# An antibody Fv against the tRNA-binding domain of phenylalanine–tRNA ligase

The starting design is an antibody Fv, with a heavy chain (HC) and a light chain (LC), set against the tRNA-binding domain of the Pseudomonas aeruginosa phenylalanine–tRNA ligase beta subunit.

Starting design: VH: QVQLVQSGAEVKKPGSSVKVSCKASGYIFTFYDISWVRQAPGQGLEWIGGIDPKNDKTNYNAKFQGRVTITVDKSTTTAYMELSSLRSEDTAVYFCARENHRGYRFGMDVWGQGTTVTVSS VL: DIQMTQSPSSLSASVGDRVTITCKASQSIDEDLAWYQQKPGKAPKFLIYAAENLESGVPDRFSGSGSGTDFTLTISSLQPEDFATYFCQQVASYPLTFGQGTKLEIK

Target: AGAFSGVVVGEVLSTEQHPDADKLRVCQVSNGSETFQVVCGAPNVRAGLKIPFAMIGAELPDDFKIKKAKLRGVESFGMLCSAKELQISEENAGLLELPADAPVGQDVR

Computed backbone of the complex, before any changes:
């Protein structure tokens, strides 16, 4: 299993359809103190969901550093993660859904 | 394991059609798009088009628009590509591939084994 | 349509060499670039995503860099299994387009 850092409990506040890609949603994600625009291609993303939020500067397994990106022309300031992407398990059908009472902003480790 | 398995090789005459199948397994079929890519002998890769299995939305390379139809059957988790009005220039290996849109991992992460289509008189 | 131009189209090198392959987009694609490795008679293998990130299982002698229009793939010390054809692909907009390929041959 890989180590990761810079991943907190996030809350998806809203989603809307990406203008140029059917599989993508443009999301507003809270880390408890700020709100970030995040482009997400996972099928289960929805408002109210608690998920692992890899913020800018996060280090994911396999030397993957999270940077600002422009995904199909829309800026993204982080990544919402599946269990496989964090190497917690092989589950990758969608984002890792955290409990509804997960404390937004807390390091998910 | 995630797998795309294609139908077997085809020999066709000019003017006819070919329909290649691509059976997907090991993942939730509607969560990923399927693309079709061809490679003529000794040549590079050429994107033909793709389909979103959830809503049947297609995108075609304009070069093939009017001659290609891409479809899916969700009940058998199978994608199809039909190319009509075949010419000798259509001789190629035809690949299906799964498009990943998860995270920053955009790309064709799983490929079928390829289907050789030979168009000759 | 976004055209992708690779150079060189072919390259001869020896085991242990450092090799650089370039890919140029006709307009900015930001970091929306993938690299693939293809061996004869096989389907392409996904190698690098988002210009610089290795797909799982890819050896760390491979690296990618670039943003906008100019991209490189580097193999720091060639191994016998690295002799293959390499393709870049823009994934920014439809139609998806590939570079013409770079054939890497043993010297």
């Amino acid at each position: 299993a890989g180590a990761f850092s810079g991943v907190v409990v996030g809350e998806v506040l809203s989603t809307e359809q990406h203008p140029d890609a059917d599989k993508l949603r443009v999301c507003q994600v809270s880390n408890g103190s700020e709100t970030f625009q995040v482009v997400c291609g996972a099928p289960n993303v929805r408002a109210g969901l608690k998920i692992p939020f890899a913020m800018i500067g996060a280090e994911l397994p396999d030397d993957f550093k999270i940077k600002k990106a422009k995904l199909r022309g829309v800026e993204s300031f982080g990544m919402l993660c599946s269990a496989k992407e964090l190497q917690i398990s092989e589950e990758n059908a969608g984002l890792l859904e955290l409990p509804a009472d997960a404390p937004v902003g807390q390091d998910v480790r | 394991q995630v797998q795309l398995v294609q139908s077997g090789a085809e020999v066709k005459k000019p003017g006819s059609s070919v329909k290649v199948s691509c059976k997907a397994s090991g993942y939730i079929f509607t969560f990923y798009d399927i693309s079709w890519v061809r490679q003529a002998p000794g040549q590079g890769l050429e994107w033909i088009g793709g389909i979103d299995p959830k809503n049947d939305k297609t995108n075609y390379n304009a070069k093939f628009q009017g001659r290609v139809t891409i479809t899916v059957d969700k009940s058998t988790t199978t994608a199809y590509m039909e190319l009509s009005s075949l010419r000798s220039e259509d001789t190629a290996v035809y690949f299906c591939a799964r498009e990943n849109h998860r995270g920053y991992r955009f790309g064709m992460d799983v490929w079928g084994q390829g289907t050789t289509v030979t168009v000759s008189s | 349509d976004i055209q992708m131009t690779q150079s060189p189209s072919s390259l001869s090198a020896s085991v242990g060499d450092r090799v650089t392959i370039t890919c140029k987009a006709s307009q900015s694609i930001d970091e929306d670039l993938a690299w693939y490795q293809q061996k004869p008679g096989k389907a392409p293998k996904f190698l690098i995503y988002a210009a610089e990130n290795l797909e799982s299982g890819v050896p760390d002698r491979f690296s990618g860099s670039g943003s906008g229009t100019d991209f490189t793939l580097t193999i720091s010390s060639l191994q016998p299994e690295d002799f293959a054809t390499y393709f870049c692909q823009q994934v920014a907009s439809y139609p998806l387009t590939f570079g013409q390929g770079t054939k890497l041959e043993i010297k």

Numbering is sequential along each chain, and binder residues carry HC or LC. HC D33 and HC D52 form salt bridges with target K23, while HC K57 pairs with target D22. In HC CDR3, HC R102 reaches the backbone of target N92 and A93, and HC Y104 and HC F106 lie against largely hydrophobic surface. The LC meets target F64, K67, K70 and R72.

All structures and outcomes here are computed predictions, not measurements. Each trial is compared with the parent, the best design so far.

## HC CDR3 and its surroundings

With HC Y104→M, would the binder hold the target more firmly? No, it is predicted to hold about as firmly as before. The tyrosine rests on target F64, A69, L71 and M79 and hydrogen-bonds to the backbone of target K67. Methionine keeps only the contact with target M79. The contacts do not explain why this costs so little, and the parent stays.

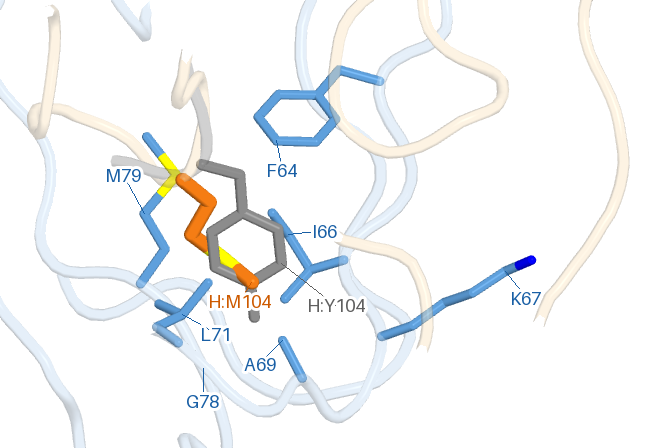
HC Y104→M near target F64, K67, A69, L71 and M79, with the old side chain gray, the new one orange and target residues blue. Dashes in these pictures mark polar contacts in a single prediction; the text counts only contacts that most of the models share.

What does HC R102→L do to binding? It greatly impairs predicted binding and is dropped. Arginine lies against target A42, P43 and G94 and hydrogen-bonds to the backbone of target N92 and A93. A leucine side chain cannot make those bonds, which may explain the loss, but the complex is too uncertain for its contacts to be read.

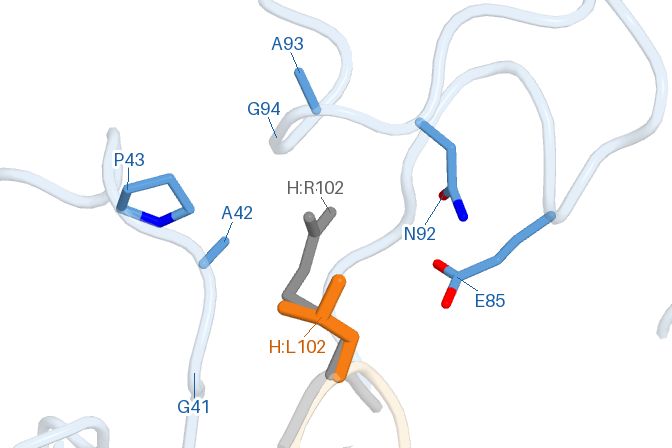
HC R102→L beside target A42, P43, N92, A93 and G94.

Were the binder to carry HC K54→E, HC R102→Y and HC Y104→E, how would it fare? Likely far worse than the parent, which stays. HC K54 only grazes target K23, whereas the other two residues supply both packing and backbone hydrogen bonds. No reliable arrangement emerges for the variant. Losing the arginine and putting a charge on hydrophobic surface are both plausible causes, but this trial cannot separate them.

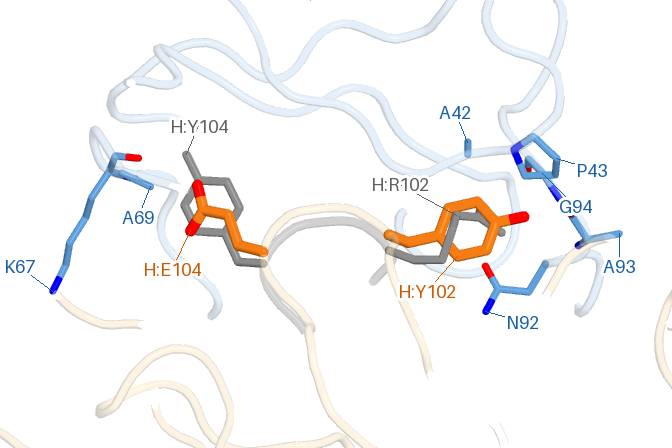
HC R102→Y and HC Y104→E with target A42, P43, K67, A69, N92 and A93.

Do HC K54→L, HC R102→L and LC A92→K together strengthen, weaken or preserve binding? They weaken it, by this prediction, and none is kept. HC L54 finds no stable partner, while LC K92 gains a backbone hydrogen bond with target R72. HC L102 touches target A42, N92 and G94 without arginine's hydrogen bonds, and bonds to target D22 and K23 disappear elsewhere. The setback is smaller than with HC R102→L alone, though neither companion can be singled out as the reason.

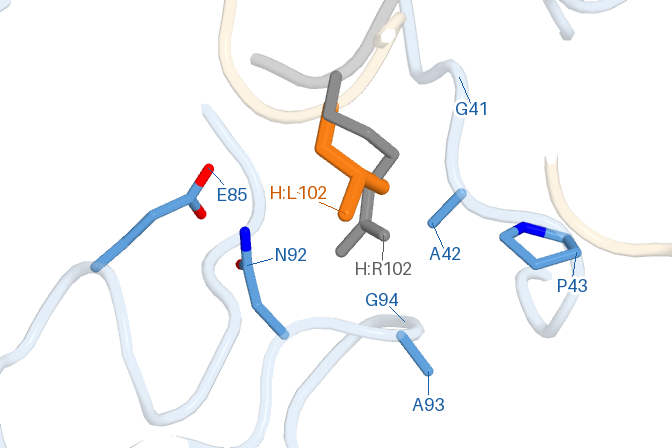
HC R102→L among target G41, A42, P43, N92, A93 and G94.

Would HC H101→T give a firmer hold? No, the modelled hold is about the same, so histidine stays. Its ring leans on target K23 and L24, which the smaller threonine only brushes. HC D52 gains packing against target D22 and K23, perhaps making up the difference.

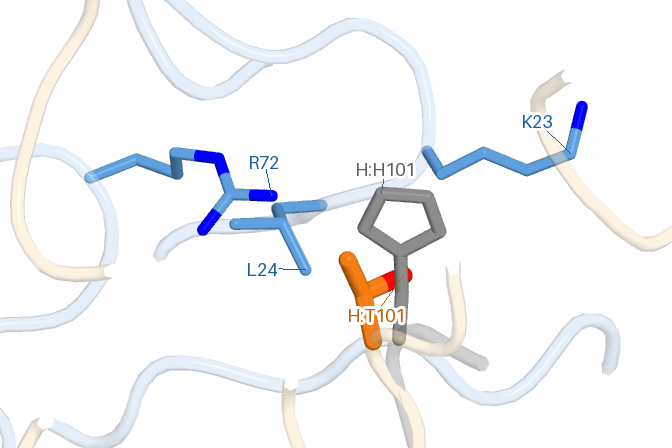
HC H101→T near target K23, L24 and R72.

## Around the target's charged side chains

What effect does LC E52→D have? It leaves predicted binding essentially unchanged and is not carried forward. Both side chains form a salt bridge with target K67, suggesting that the flexible lysine can accommodate a shorter acid.

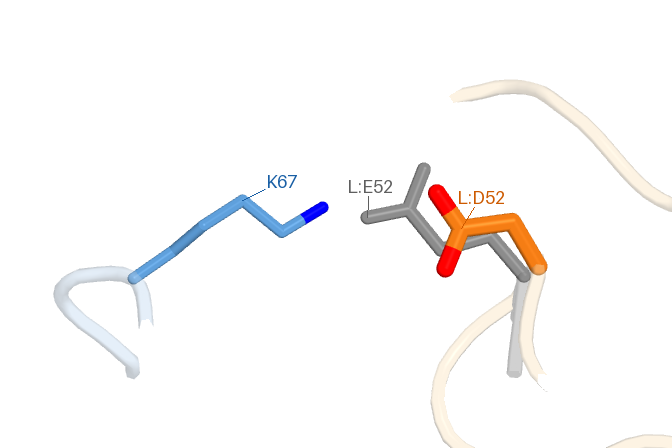
LC E52→D beside target K67.

How would a binder with HC I28→T, LC A92→Y and LC Y94→D compare with the parent? It is predicted to do better, and becomes the new parent. LC Y94 hardly reaches target R72, but aspartate forms a salt bridge with it, and LC D32 gains a hydrogen bond to that arginine's backbone. LC Y92 only skims target R72 and G73. HC T28 has no lasting contact, where isoleucine grazed target A93. The new charge pair is a plausible explanation, although no substitution is tested alone.

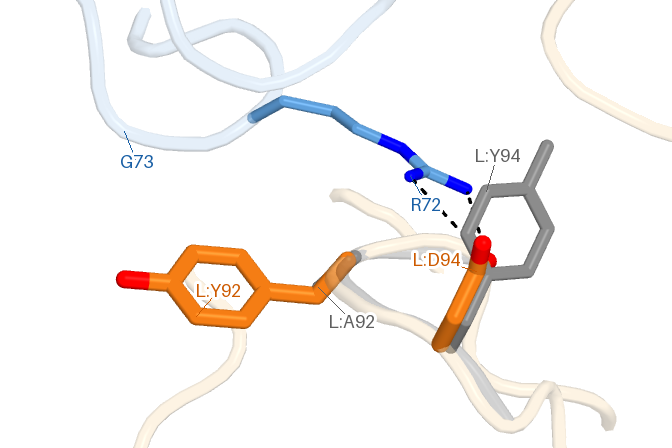
LC A92→Y and LC Y94→D with target R72 and G73.

Is HC N55→K expected to strengthen, weaken or preserve binding? It strengthens it slightly, by this estimate, and joins the parent. The asparagine is by now only just in touch with target D22. Lysine lies against that aspartate and forms a salt bridge, so its reach and charge may account for the small gain.

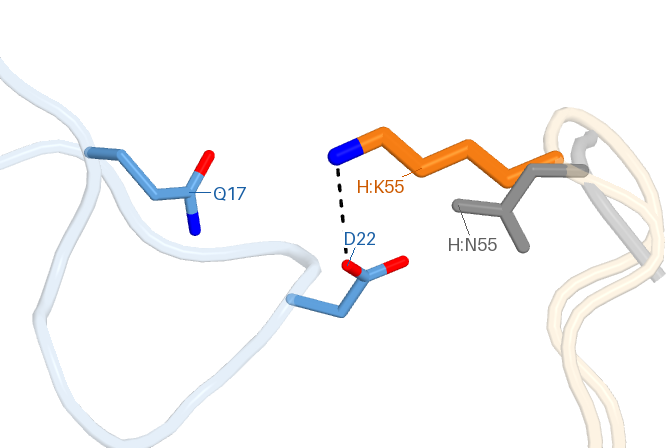
HC N55→K near target Q17 and D22.

Would the binder grip more firmly with HC D33→S? No, its computed grip is much as before, and aspartate stays. Serine gives up the packing and salt bridge with target K23, and HC K55 shifts from the side chain of target D22 to its backbone. New packing from HC D52 and HC K57 on those same target residues may compensate.

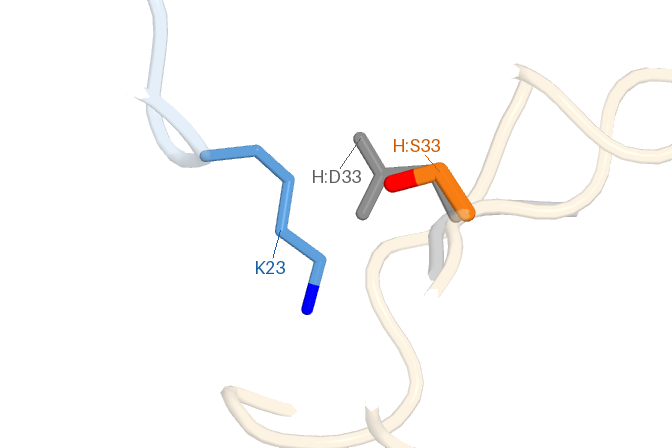
HC D33→S beside target K23.

What does LC V91→A do to binding? It makes no clear difference to predicted binding, so valine remains. Either residue hydrogen-bonds to target R72 through its own backbone, which probably explains why a smaller side chain is tolerated.

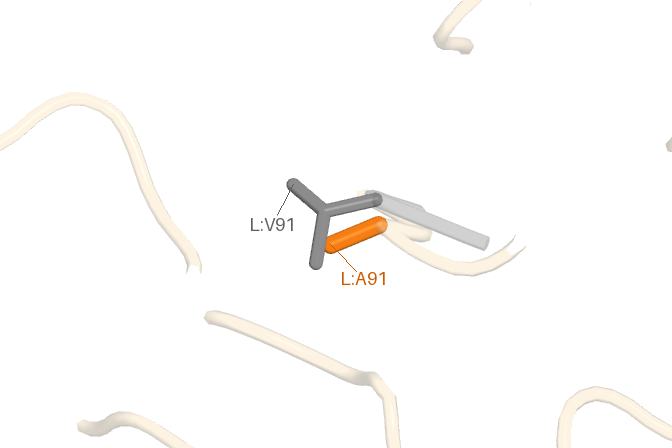
LC V91→A, with no target residue near enough to be drawn.

## The loops facing target D22–L24 and K70–G73

Were the binder to carry HC T30→I, HC G103→P and HC F106→L, how would it fare? Likely far worse, and all three are discarded. In the parent, HC T30 bonds through its backbone to target K23, HC G103 sits lightly by target L71, M79 and E85, and HC F106 covers target L24 and L71. The variant cannot be placed with confidence. Proline may distort the loop, or leucine may cover less surface than the ring, but the cause is unresolved.

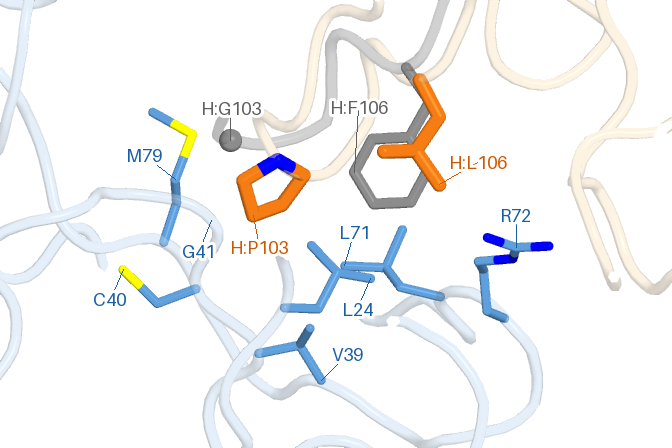
HC G103→P and HC F106→L near target L24, G41, L71, R72 and M79.

Does LC D32→N strengthen, weaken or preserve binding? It strengthens predicted binding and is carried forward. The hydrogen bond from this position moves from the backbone of target R72 to that of target K70. Asparagine can donate to a backbone carbonyl, as a charged aspartate cannot, which may suit this stretch. Elsewhere, LC Y92 replaces LC D30 in packing against target K70, and HC K55 loses its salt bridge.

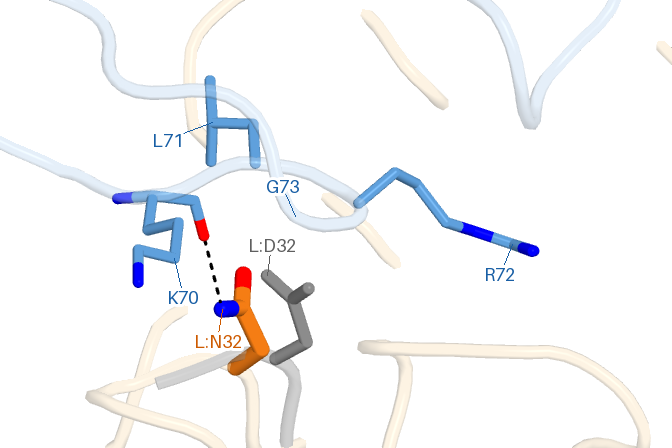
LC D32→N alongside target K70, L71, R72 and G73.

Would the reversal HC K55→N make the hold firmer? No, it is predicted to be about as firm, and lysine stays. In this parent, lysine hydrogen-bonds to target Q17 and rests against target D22. Asparagine instead hydrogen-bonds to target D22, while HC K57 loses its salt bridge there. Lysine's earlier small advantage seems to depend on its surroundings.

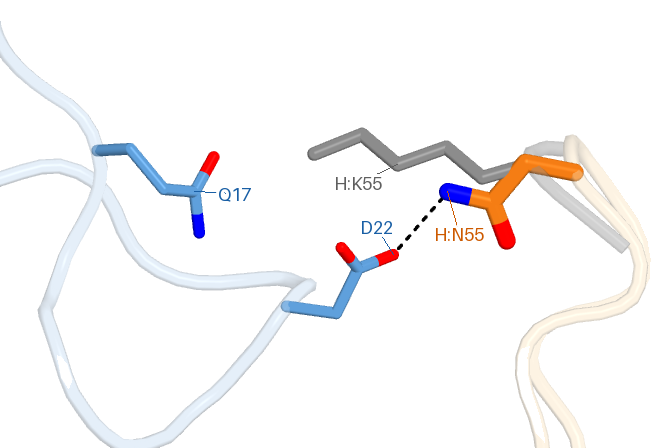
HC K55→N near target Q17 and D22.

What do HC D33→Y, HC P53→Q and HC H101→Y do together? They severely impair predicted binding, and the parent stands. HC Y33 trades a salt bridge with target K23 for packing and a bond to its backbone, while HC E99 gains a bridge to that lysine. HC Q53 has no steady partner. HC Y101 contacts target K23, L24 and R72, hydrogen-bonding to the last, but HC T30 loses its bond to target K23. With so much gained, the contacts do not readily explain the drop, though two added tyrosines may crowd the site.

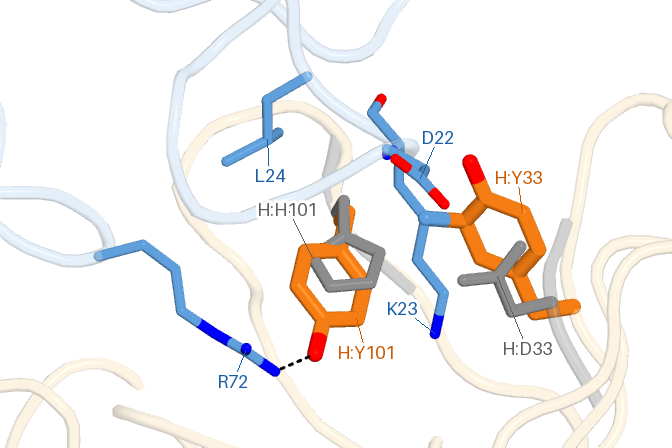
HC H101→Y and HC D33→Y with target D22, K23, L24 and R72.

## The whole interface

The best design carries HC I28→T, HC N55→K, LC D32→N, LC A92→Y and LC Y94→D. It is predicted to do far better than the starting design, and its interface is modelled with confidence.

Final design: VH: QVQLVQSGAEVKKPGSSVKVSCKASGYTFTFYDISWVRQAPGQGLEWIGGIDPKKDKTNYNAKFQGRVTITVDKSTTTAYMELSSLRSEDTAVYFCARENHRGYRFGMDVWGQGTTVTVSS VL: DIQMTQSPSSLSASVGDRVTITCKASQSIDENLAWYQQKPGKAPKFLIYAAENLESGVPDRFSGSGSGTDFTLTISSLQPEDFATYFCQQVYSDPLTFGQGTKLEIK

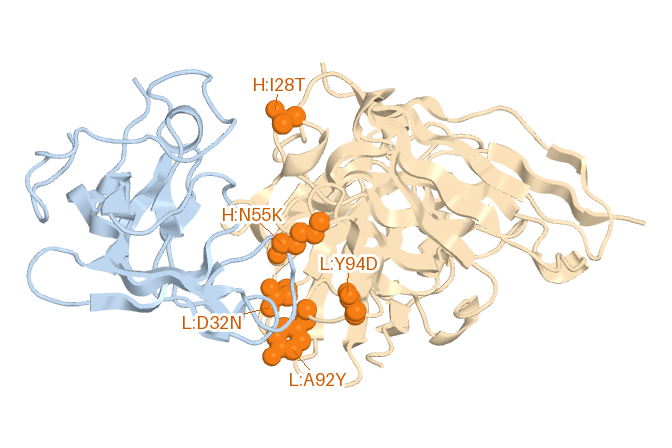
The final complex, with the target pale blue, the binder pale orange and side chains that differ from the start as orange spheres.

The predictions favor keeping HC R102, whose long side chain donates hydrogen bonds to the backbone of target N92 and A93. HC Y104 and HC F106 cover the hydrophobic surface around target L24, F64, L71 and M79, although methionine does about as well at HC 104. Along target K70–G73, they favor a neutral amide at LC 32 and, on the evidence of a combined substitution only, an acid at LC 94 with tyrosine at LC 92.

Around target D22 and K23, the favored design offers complementary charges, with some latitude: serine is tolerated at HC 33 and threonine at HC 101, and lysine at HC 55 helps slightly at most. The clearest thing to avoid is leucine at HC 102. Proline at HC 103, an acid at HC 104, tyrosine at HC 102 and paired tyrosines at HC 33 and HC 101 also call for caution, though each appears only alongside other substitutions.